Side-chain swaps in a minibinder against a Variovorax DUF1311 protein

The target is a DUF1311 domain-containing protein from an unclassified Variovorax, and the sequence here may be one domain of it. Its site is a mostly helical surface that mixes hydrophobic and charged side chains.

Target sequence: MFRALLALILSLLACSAQAQRQTPSSIETQSAYCISVLNGQAKDAQALASLPAPGWQQDGFRQAQAGYEQDVRRLRSYLVPRMKYLDGETLLAAADRGQSDVSSFLRTQRACKARCDTKPASVAGATAENTECLSACSAENPAADRVKACSPVDWL

Starting 85-residue minibinder: MARDRFPDSEAMVDYAAEILAAQIKNYALLMEGMDDEEIDEVADHMVEDIEENIAYANPESGIGPLTPEEKAALKEKLKARIRSL

Here is the predicted structure of the unmutated complex.
């Protein structure tokens, strides 16, 4: 009988406690956003490392993947202990925006590479003009600044 | 430690794990790809808050305080579910 009354009372308090979930801070929101962005970049680097290429190039992509994964671990160490106090829908919306933004950014990078590699003044590869072409092309995507702001994780 | 709804500790732990699995699935975008250290830390947090998370999220469950052995068993089930994301 006492346990049934306590369970009933605790159930009523649970409704009140759930209503007290807080709006994430800008740093907490940015952490959820960048977890998705950096995971997307890590998966892209992993896919590039799997393509036939010189060993030094494959190693470069593996190093990039590891860096993104390390940054995700740092963001999770910050965010995960806080999540039980926070509005989950706001965090998930931020993560969804991150996934959408990184997908858009990576598509733009591929299109920019194709566009810039066809310019006659840039004879294939990473010339100064090719790098400038890629940078200017990528900057046209409005997601570029947001995605680039995730790395390195020095803003916690 | 009487859990009237469950024939034994294992049944109660399995039920608790199923409830928490729904939360894990909801947060999959934030949890997928975690390494073993991250998974261990997250699972510890979920187990530490279990009465609040389960009692408030599913008050009809009948899940009460867990013994240390039940907490350890639950933790391992949660880690397995996080790994499977």
């Amino acid at each position: 009988m006492f346990r049934a009354l306590l369970a009933l009372i605790l159930s009523l308090l649970a409704c009140s406690a759930q209503a007290q979930r807080q709006t994430p801070s800008s740093i907490e929101t940015q952490s959820a956003y960048c977890i998705s962005v950096l995971n997307g970049q890590a998966k892209d680097a992993q896919a590039l490392a799997s393509l036939p290429a010189p060993g030094w190039q494959q190693d470069g992509f593996r190093q990039a993947q590891a860096g993104y994964e390390q940054d995700v671990r740092r963001l999770r160490s910050y965010l995960v202990p806080r999540m039980k106090y926070l509005d989950g829908e706001t965090l998930l919306a931020a993560a969804d925006r991150g996934q959408s933004d990184v997908s858009s950014f990576l598509r733009t990078q591929r299109a920019c590479k194709a566009r810039c590699d066809t310019k006659p003044a840039s004879v294939a590869g990473a010339t100064a003009e090719n790098t400038e072409c890629l940078s200017a092309c990528s900057a046209e995507n409005p997601a570029a600044d947001r995605v680039k702001a995730c790395s390195p994780v020095d803003w916690l | 430690m009487a859990r009237d709804r469950f024939p034994d500790s294992e049944a109660m732990v399995d039920y608790a794990a199923e409830i928490l699995a729904a939360q894990i699935k909801n947060y999959a975008l934030l949890m997928e790809g975690m390494d073993d250290e991250e998974i261990d830390e997250v699972a510890d947090h979920m187990v530490e808050d279990i009465e609040e998370n389960i009692a408030y999220a599913n008050p009809e469950s009948g899940i009460g305080p867990l013994t240390p052995e039940e907490k350890a068993a639950l933790k391992e089930k949660l880690k397995a579910r996080i790994r499977s994301l």

Initially, the binder's first helix lays Tyr27, Leu29 and Leu30 against a patch that includes target Ile35, Met83, Leu92 and Ala95. Binder Glu32, Asp35, Glu38 and Asp49 form salt bridges with target Lys43, Arg73, Arg76 and Lys84, respectively. Each round edits the incumbent, the best design so far. All structures are modeled, so every effect on binding is a prediction, not a measurement.

Round 1 tries Y27H/E38D, and predicted affinity falls. Binder Tyr27 covers target Met83, Gly88 and Leu92, while Glu38, on the second helix, pairs with target Arg76. Both replacements are smaller and may fall short, but the variant cannot be placed reliably.

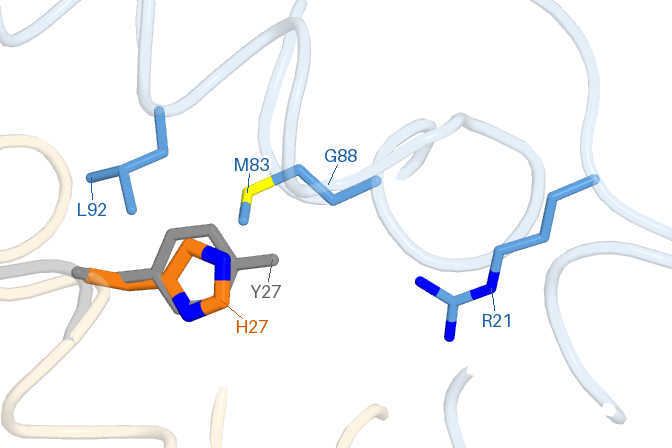
Y27H, with the old side chain gray, the new one orange, and target Met83, Gly88 and Leu92 blue. Here and below, any dashes link polar atoms that lie close in one sampled model; the discussion ignores those that don't recur across predictions.

In round 2, L30W/G33Y is expected to reduce affinity. Binder Leu30 nestles among target Ala32, Ile35, Met83 and Ala95, and loop residue Gly33 grazes target Arg76. Two large rings may crowd these places, though no dependable pose emerges to confirm it.

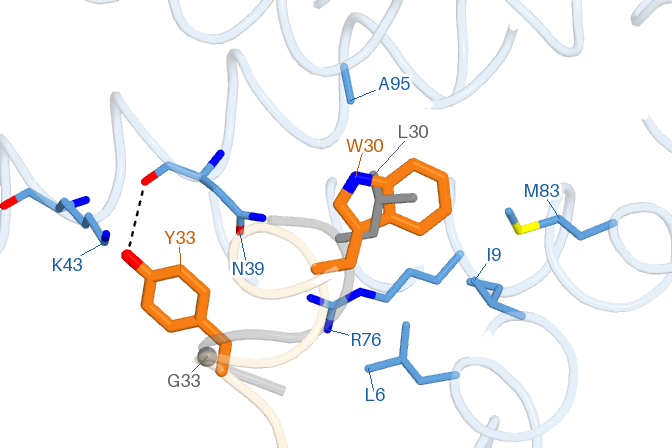
L30W/G33Y with target Arg76, Met83 and Ala95.

Round 3 brings L29Q/E32I, and computed binding goes down. Binder Leu29, which rests on target Ala95 and Asp96, turns polar, and Glu32 loses the charge that pairs with target Lys43. Either could matter, and the new contacts are uncertain.

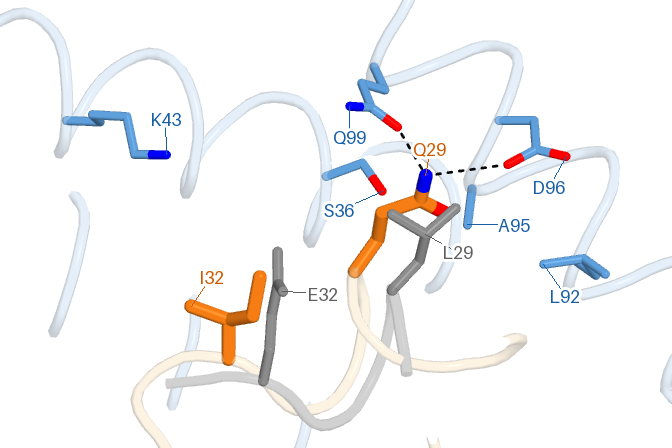
L29Q/E32I with target Lys43, Ala95 and Asp96.

With N26Y/D49Q in round 4, predicted affinity is about unchanged. The pose shifts. Where binder Asn26 only brushed target Leu92, tyrosine lies against Gly88 and Leu92 and hydrogen-bonds to the Glu89 backbone. Binder Gln49, however, gives up the salt bridge to target Lys84. Gain and loss may cancel, and neither swap is kept.

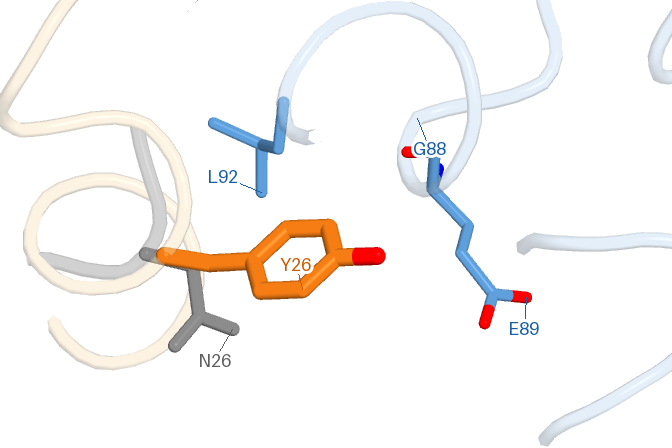
N26Y beside target Gly88, Glu89 and Leu92.

Round 5 tests M34L, which is predicted to bind worse. Binder Met34 leans from a loop onto target Arg76, whereas the variant has no trustworthy pose. Leucine is also hydrophobic, so methionine's flexible, unbranched shape may be what suits this spot.

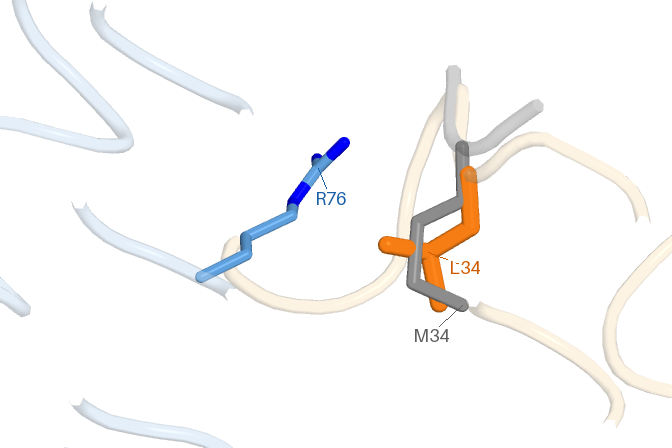
M34L beside target Arg76.

D35P/E38D, in round 6, is expected to be a weaker binder. Proline removes the binder's charge partner for target Arg73 and restricts the loop, while aspartate shortens the reach toward target Arg76. The complex is too uncertain to show what happens at either place.

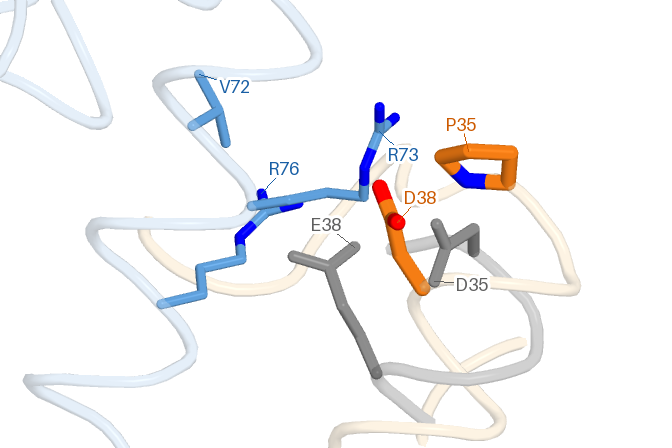
D35P/E38D with target Val72, Arg73 and Arg76.

Round 7 introduces E32K/M34K, and predicted affinity falls. The original binder residues contact target Lys43 and Arg76, both positive. Adding lysines there plausibly causes repulsion, although their placement is unresolved.

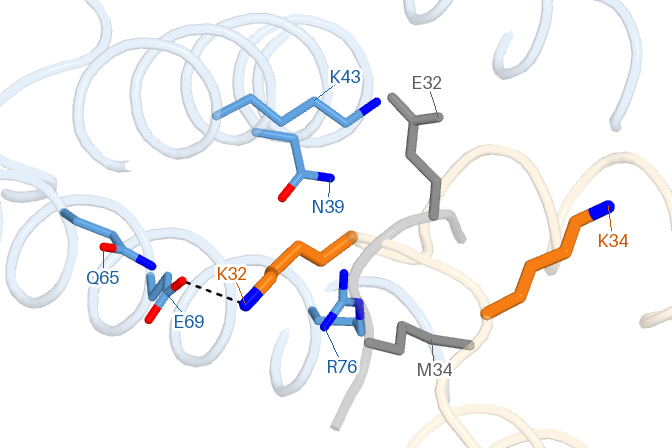
E32K/M34K with target Lys43, Glu69 and Arg76.

In round 8, L30K is expected to reduce affinity. No convincing pose results. Binder Leu30 has hydrophobic neighbors, including target Ile35 and Met83, which would probably do little to repay the cost of stripping water from a charged amine.

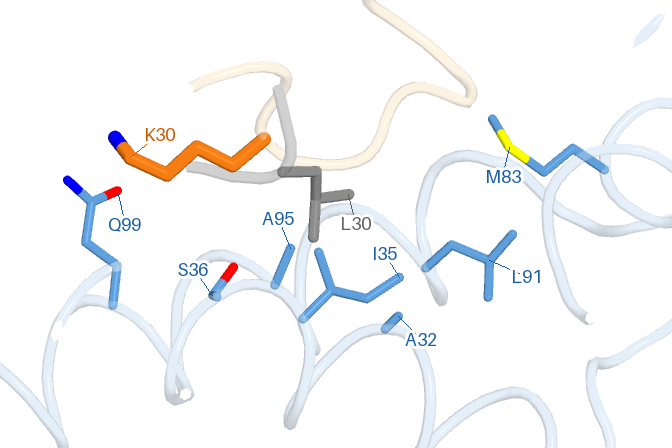
L30K with target Ala32, Ile35, Met83 and Ala95.

Round 9 takes E38D alone, and computed binding goes down. The charge survives, yet the binder no longer docks reliably. Glutamate's extra methylene may be needed to lie along target Arg73 and reach Arg76. This swap could account for rounds 1 and 6, leaving the effects of Y27H and D35P unknown.

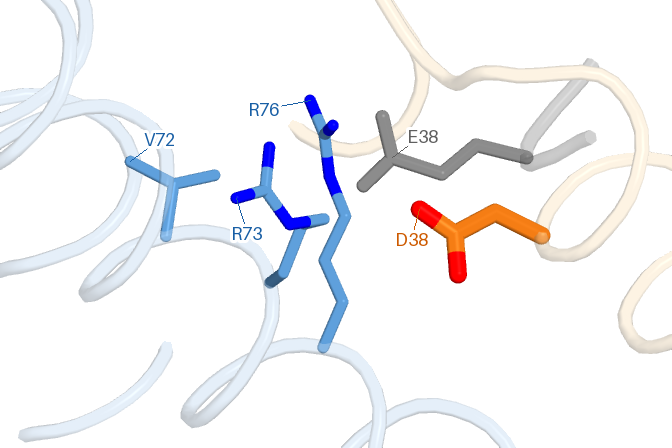
E38D beside target Val72, Arg73 and Arg76.

The round 10 variant, E32I/E38D, is predicted to bind worse. Isoleucine cannot form the salt bridge to target Lys43, but with no clear pose and E38D unfavorable by itself, its share is unknown. The starting design remains the incumbent.

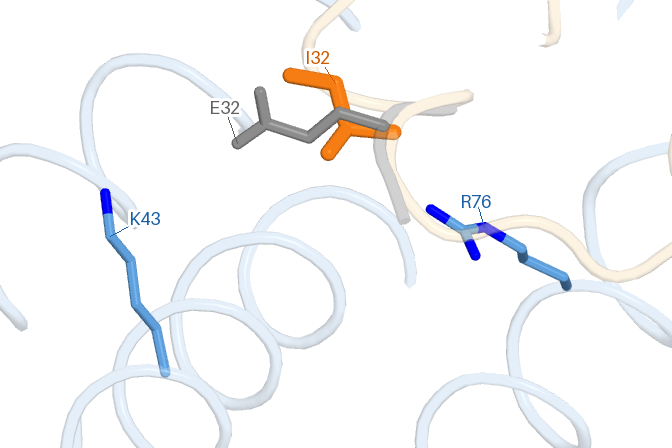
E32I with target Lys43 and Arg76.

Round 11 tries N26R/A57L, and predicted affinity rises. Unlike the short asparagine, binder Arg26 reaches target Glu89 to form a salt bridge and also lies against Leu92. The pose shifts, bringing binder Tyr56 onto target Arg21. Position 57, in the binder's third helix, makes no lasting contact before or after, so arginine is the likelier cause, though it is not tested alone. Both swaps enter the incumbent.

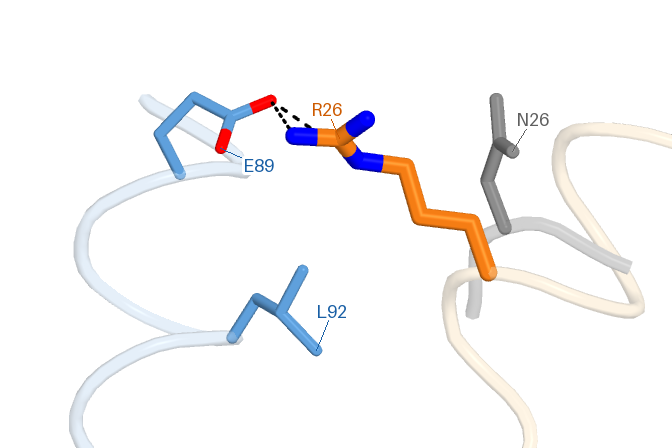
N26R beside target Glu89 and Leu92.

In round 12, M34D is expected to reduce affinity sharply. An acid might seem a natural partner for target Arg76, but the variant finds no reliable pose. Together with the leucine result, this suggests that binder Met34 supplies a long, pliable packing surface that charge cannot replace.

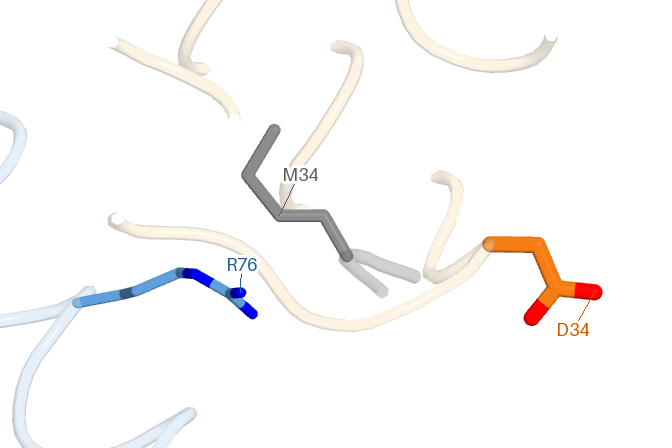
M34D laid onto the earlier design's pose, beside target Arg76.

Round 13 makes Y27R/L29F, and computed binding goes down steeply. Arginine puts a charge where binder Tyr27 meets target Met83 and Leu92, and phenylalanine adds bulk where binder Leu29 now meets target Ala95, Asp96 and Gln99. Either might disrupt packing, but the new arrangement is uncertain.

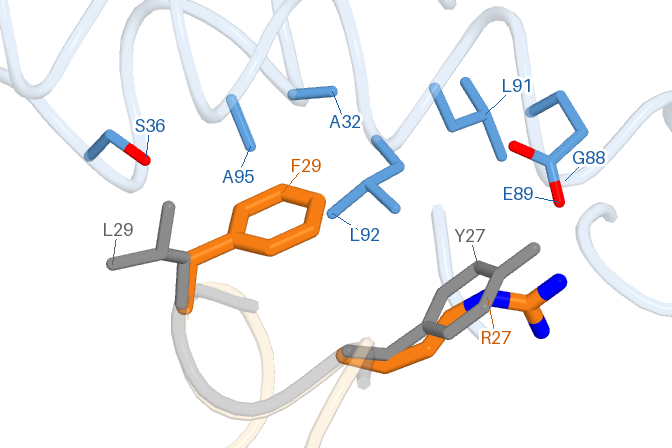
Y27R/L29F laid onto the earlier design's pose, with target Gly88, Leu92 and Ala95.

M31F/S84A, in round 14, is expected to be a stronger binder. Binder Met31, on the first helix, only skims target Arg76, whereas phenylalanine settles against target Met83, plausibly extending the hydrophobic contact. Binder Glu38 also gains packing against target Arg76. Position 84, in the binder's fourth helix, has no steady contact either way, though an indirect effect is possible. Both swaps are kept.

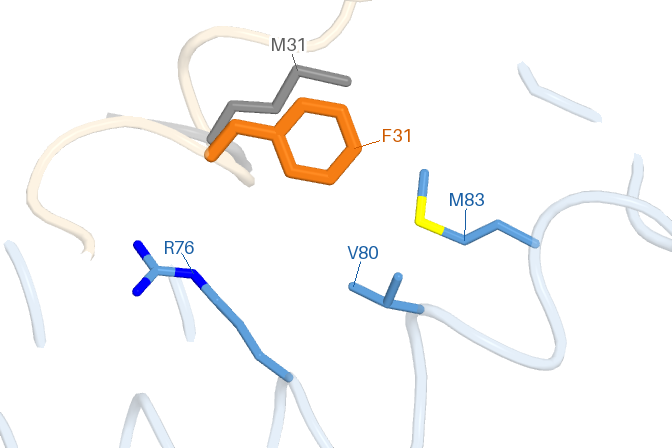
M31F with target Arg76, Val80 and Met83.

Round 15 tests V42A, which is expected to enhance affinity. The smaller side chain, on the binder's second helix, nearly loses contact with target Val80. Binder Asp49 switches its salt bridge from target Lys84 to Arg21, and binder Glu38 and Tyr56 stop packing against target Arg76 and Arg21, respectively. These contacts do not readily explain the gain. Ala42 joins the incumbent.

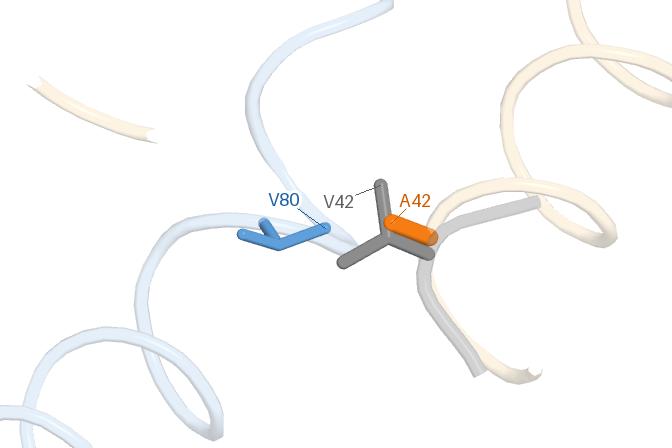
V42A beside target Val80, with the old binder laid onto the new pose.

With R26Y/E32W in round 16, predicted affinity falls a long way. Binder Tyr26 contacts target Gly88, Leu92 and the Glu89 backbone, while binder Trp32 rests on target Asn39 and keeps the backbone hydrogen bond to Arg76. The salt bridges to target Glu89 and Lys43 both vanish, and aromatic packing apparently cannot make up for them.

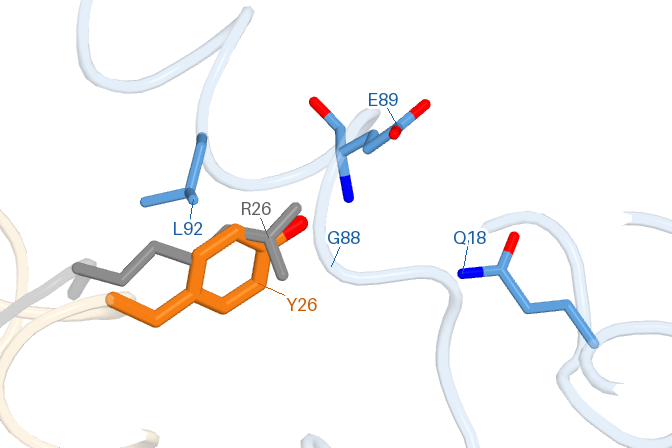
R26Y with target Gly88, Glu89 and Leu92.

Round 17 brings Q23E/Y27L, and computed binding goes up. Binder Leu27 retains only target Leu92 among the tyrosine's partners, and binder position 23 trades a faint contact with target Arg21 for one with Gly88. Binder Arg26 stops packing against target Leu92. Meanwhile, binder Asp49 returns from target Arg21 to Lys84, and Arg21 gains a hydrogen bond with binder Asn53 and packing from Tyr56. This rearrangement may explain the benefit, which belongs to the pair. Both swaps carry forward.

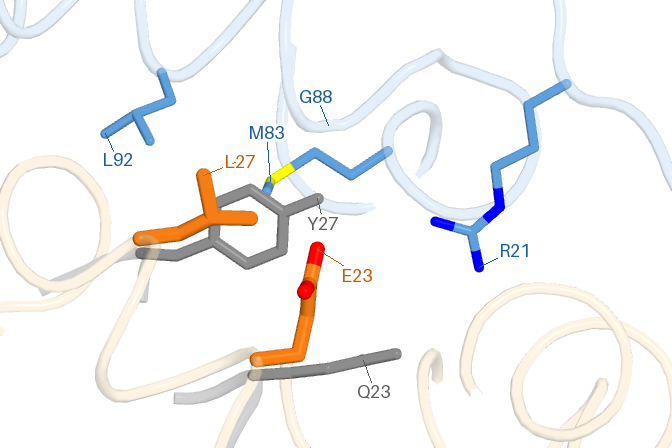
Q23E/Y27L with target Arg21, Met83, Gly88 and Leu92.

In round 18, E48R/N53H is predicted to bind far worse. Binder Glu48, on the second helix, forms a salt bridge with target Lys84, while the like-charged arginine holds no steady contact. Binder His53, on the third helix, lies against target Lys84 in place of asparagine's hydrogen bond to Arg21. Either loss could be responsible, and the incumbent stands.

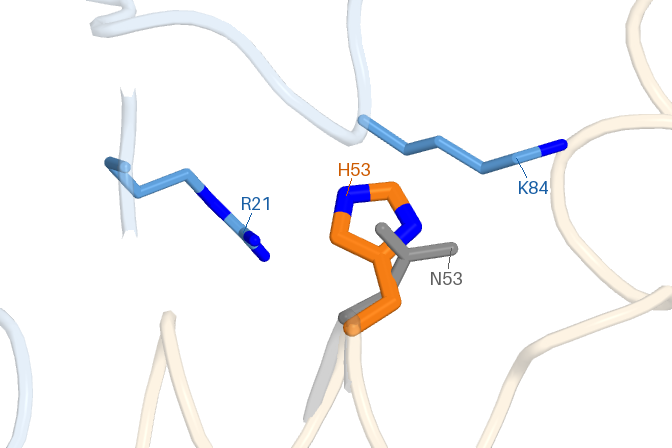
N53H with target Arg21 and Lys84, the old binder laid onto the new pose.

The best design is therefore the round 17 incumbent, carrying Q23E/N26R/Y27L/M31F/V42A/A57L/S84A. It is predicted to bind far better than the start, and its interface is modeled with confidence.

Final sequence: MARDRFPDSEAMVDYAAEILAAEIKRLALLFEGMDDEEIDEAADHMVEDIEENIAYLNPESGIGPLTPEEKAALKEKLKARIRAL

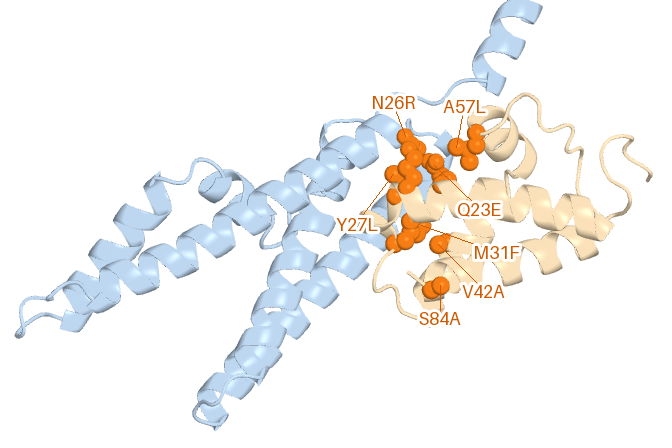
The final complex, with the target pale blue, the binder pale orange and side chains that differ from the start as orange spheres.

For this target, the predictions favor a hydrophobic face on the binder's first helix. Leu27, Leu29, Leu30 and Phe31 together cover target Ala32, Ile35, Met83, Leu92 and Ala95. Around that face, they favor complementary charges: binder Arg26 for target Glu89, Glu32 for Lys43, a full-length Glu38 for Arg76, and Glu48 and Asp49 for Lys84. The favored binder also keeps a flexible Met34 against target Arg76, a small alanine at position 42 near target Val80, and Asn53 and Tyr56 beside target Arg21.

The predictions argue against lysine at binder position 30, leucine or aspartate at 34, and aspartate at 38. Less directly, since the evidence comes from paired swaps, they disfavor placing positive residues opposite the target's lysines and arginines, or trading the salt bridges at binder positions 26 and 32 for aromatic bulk.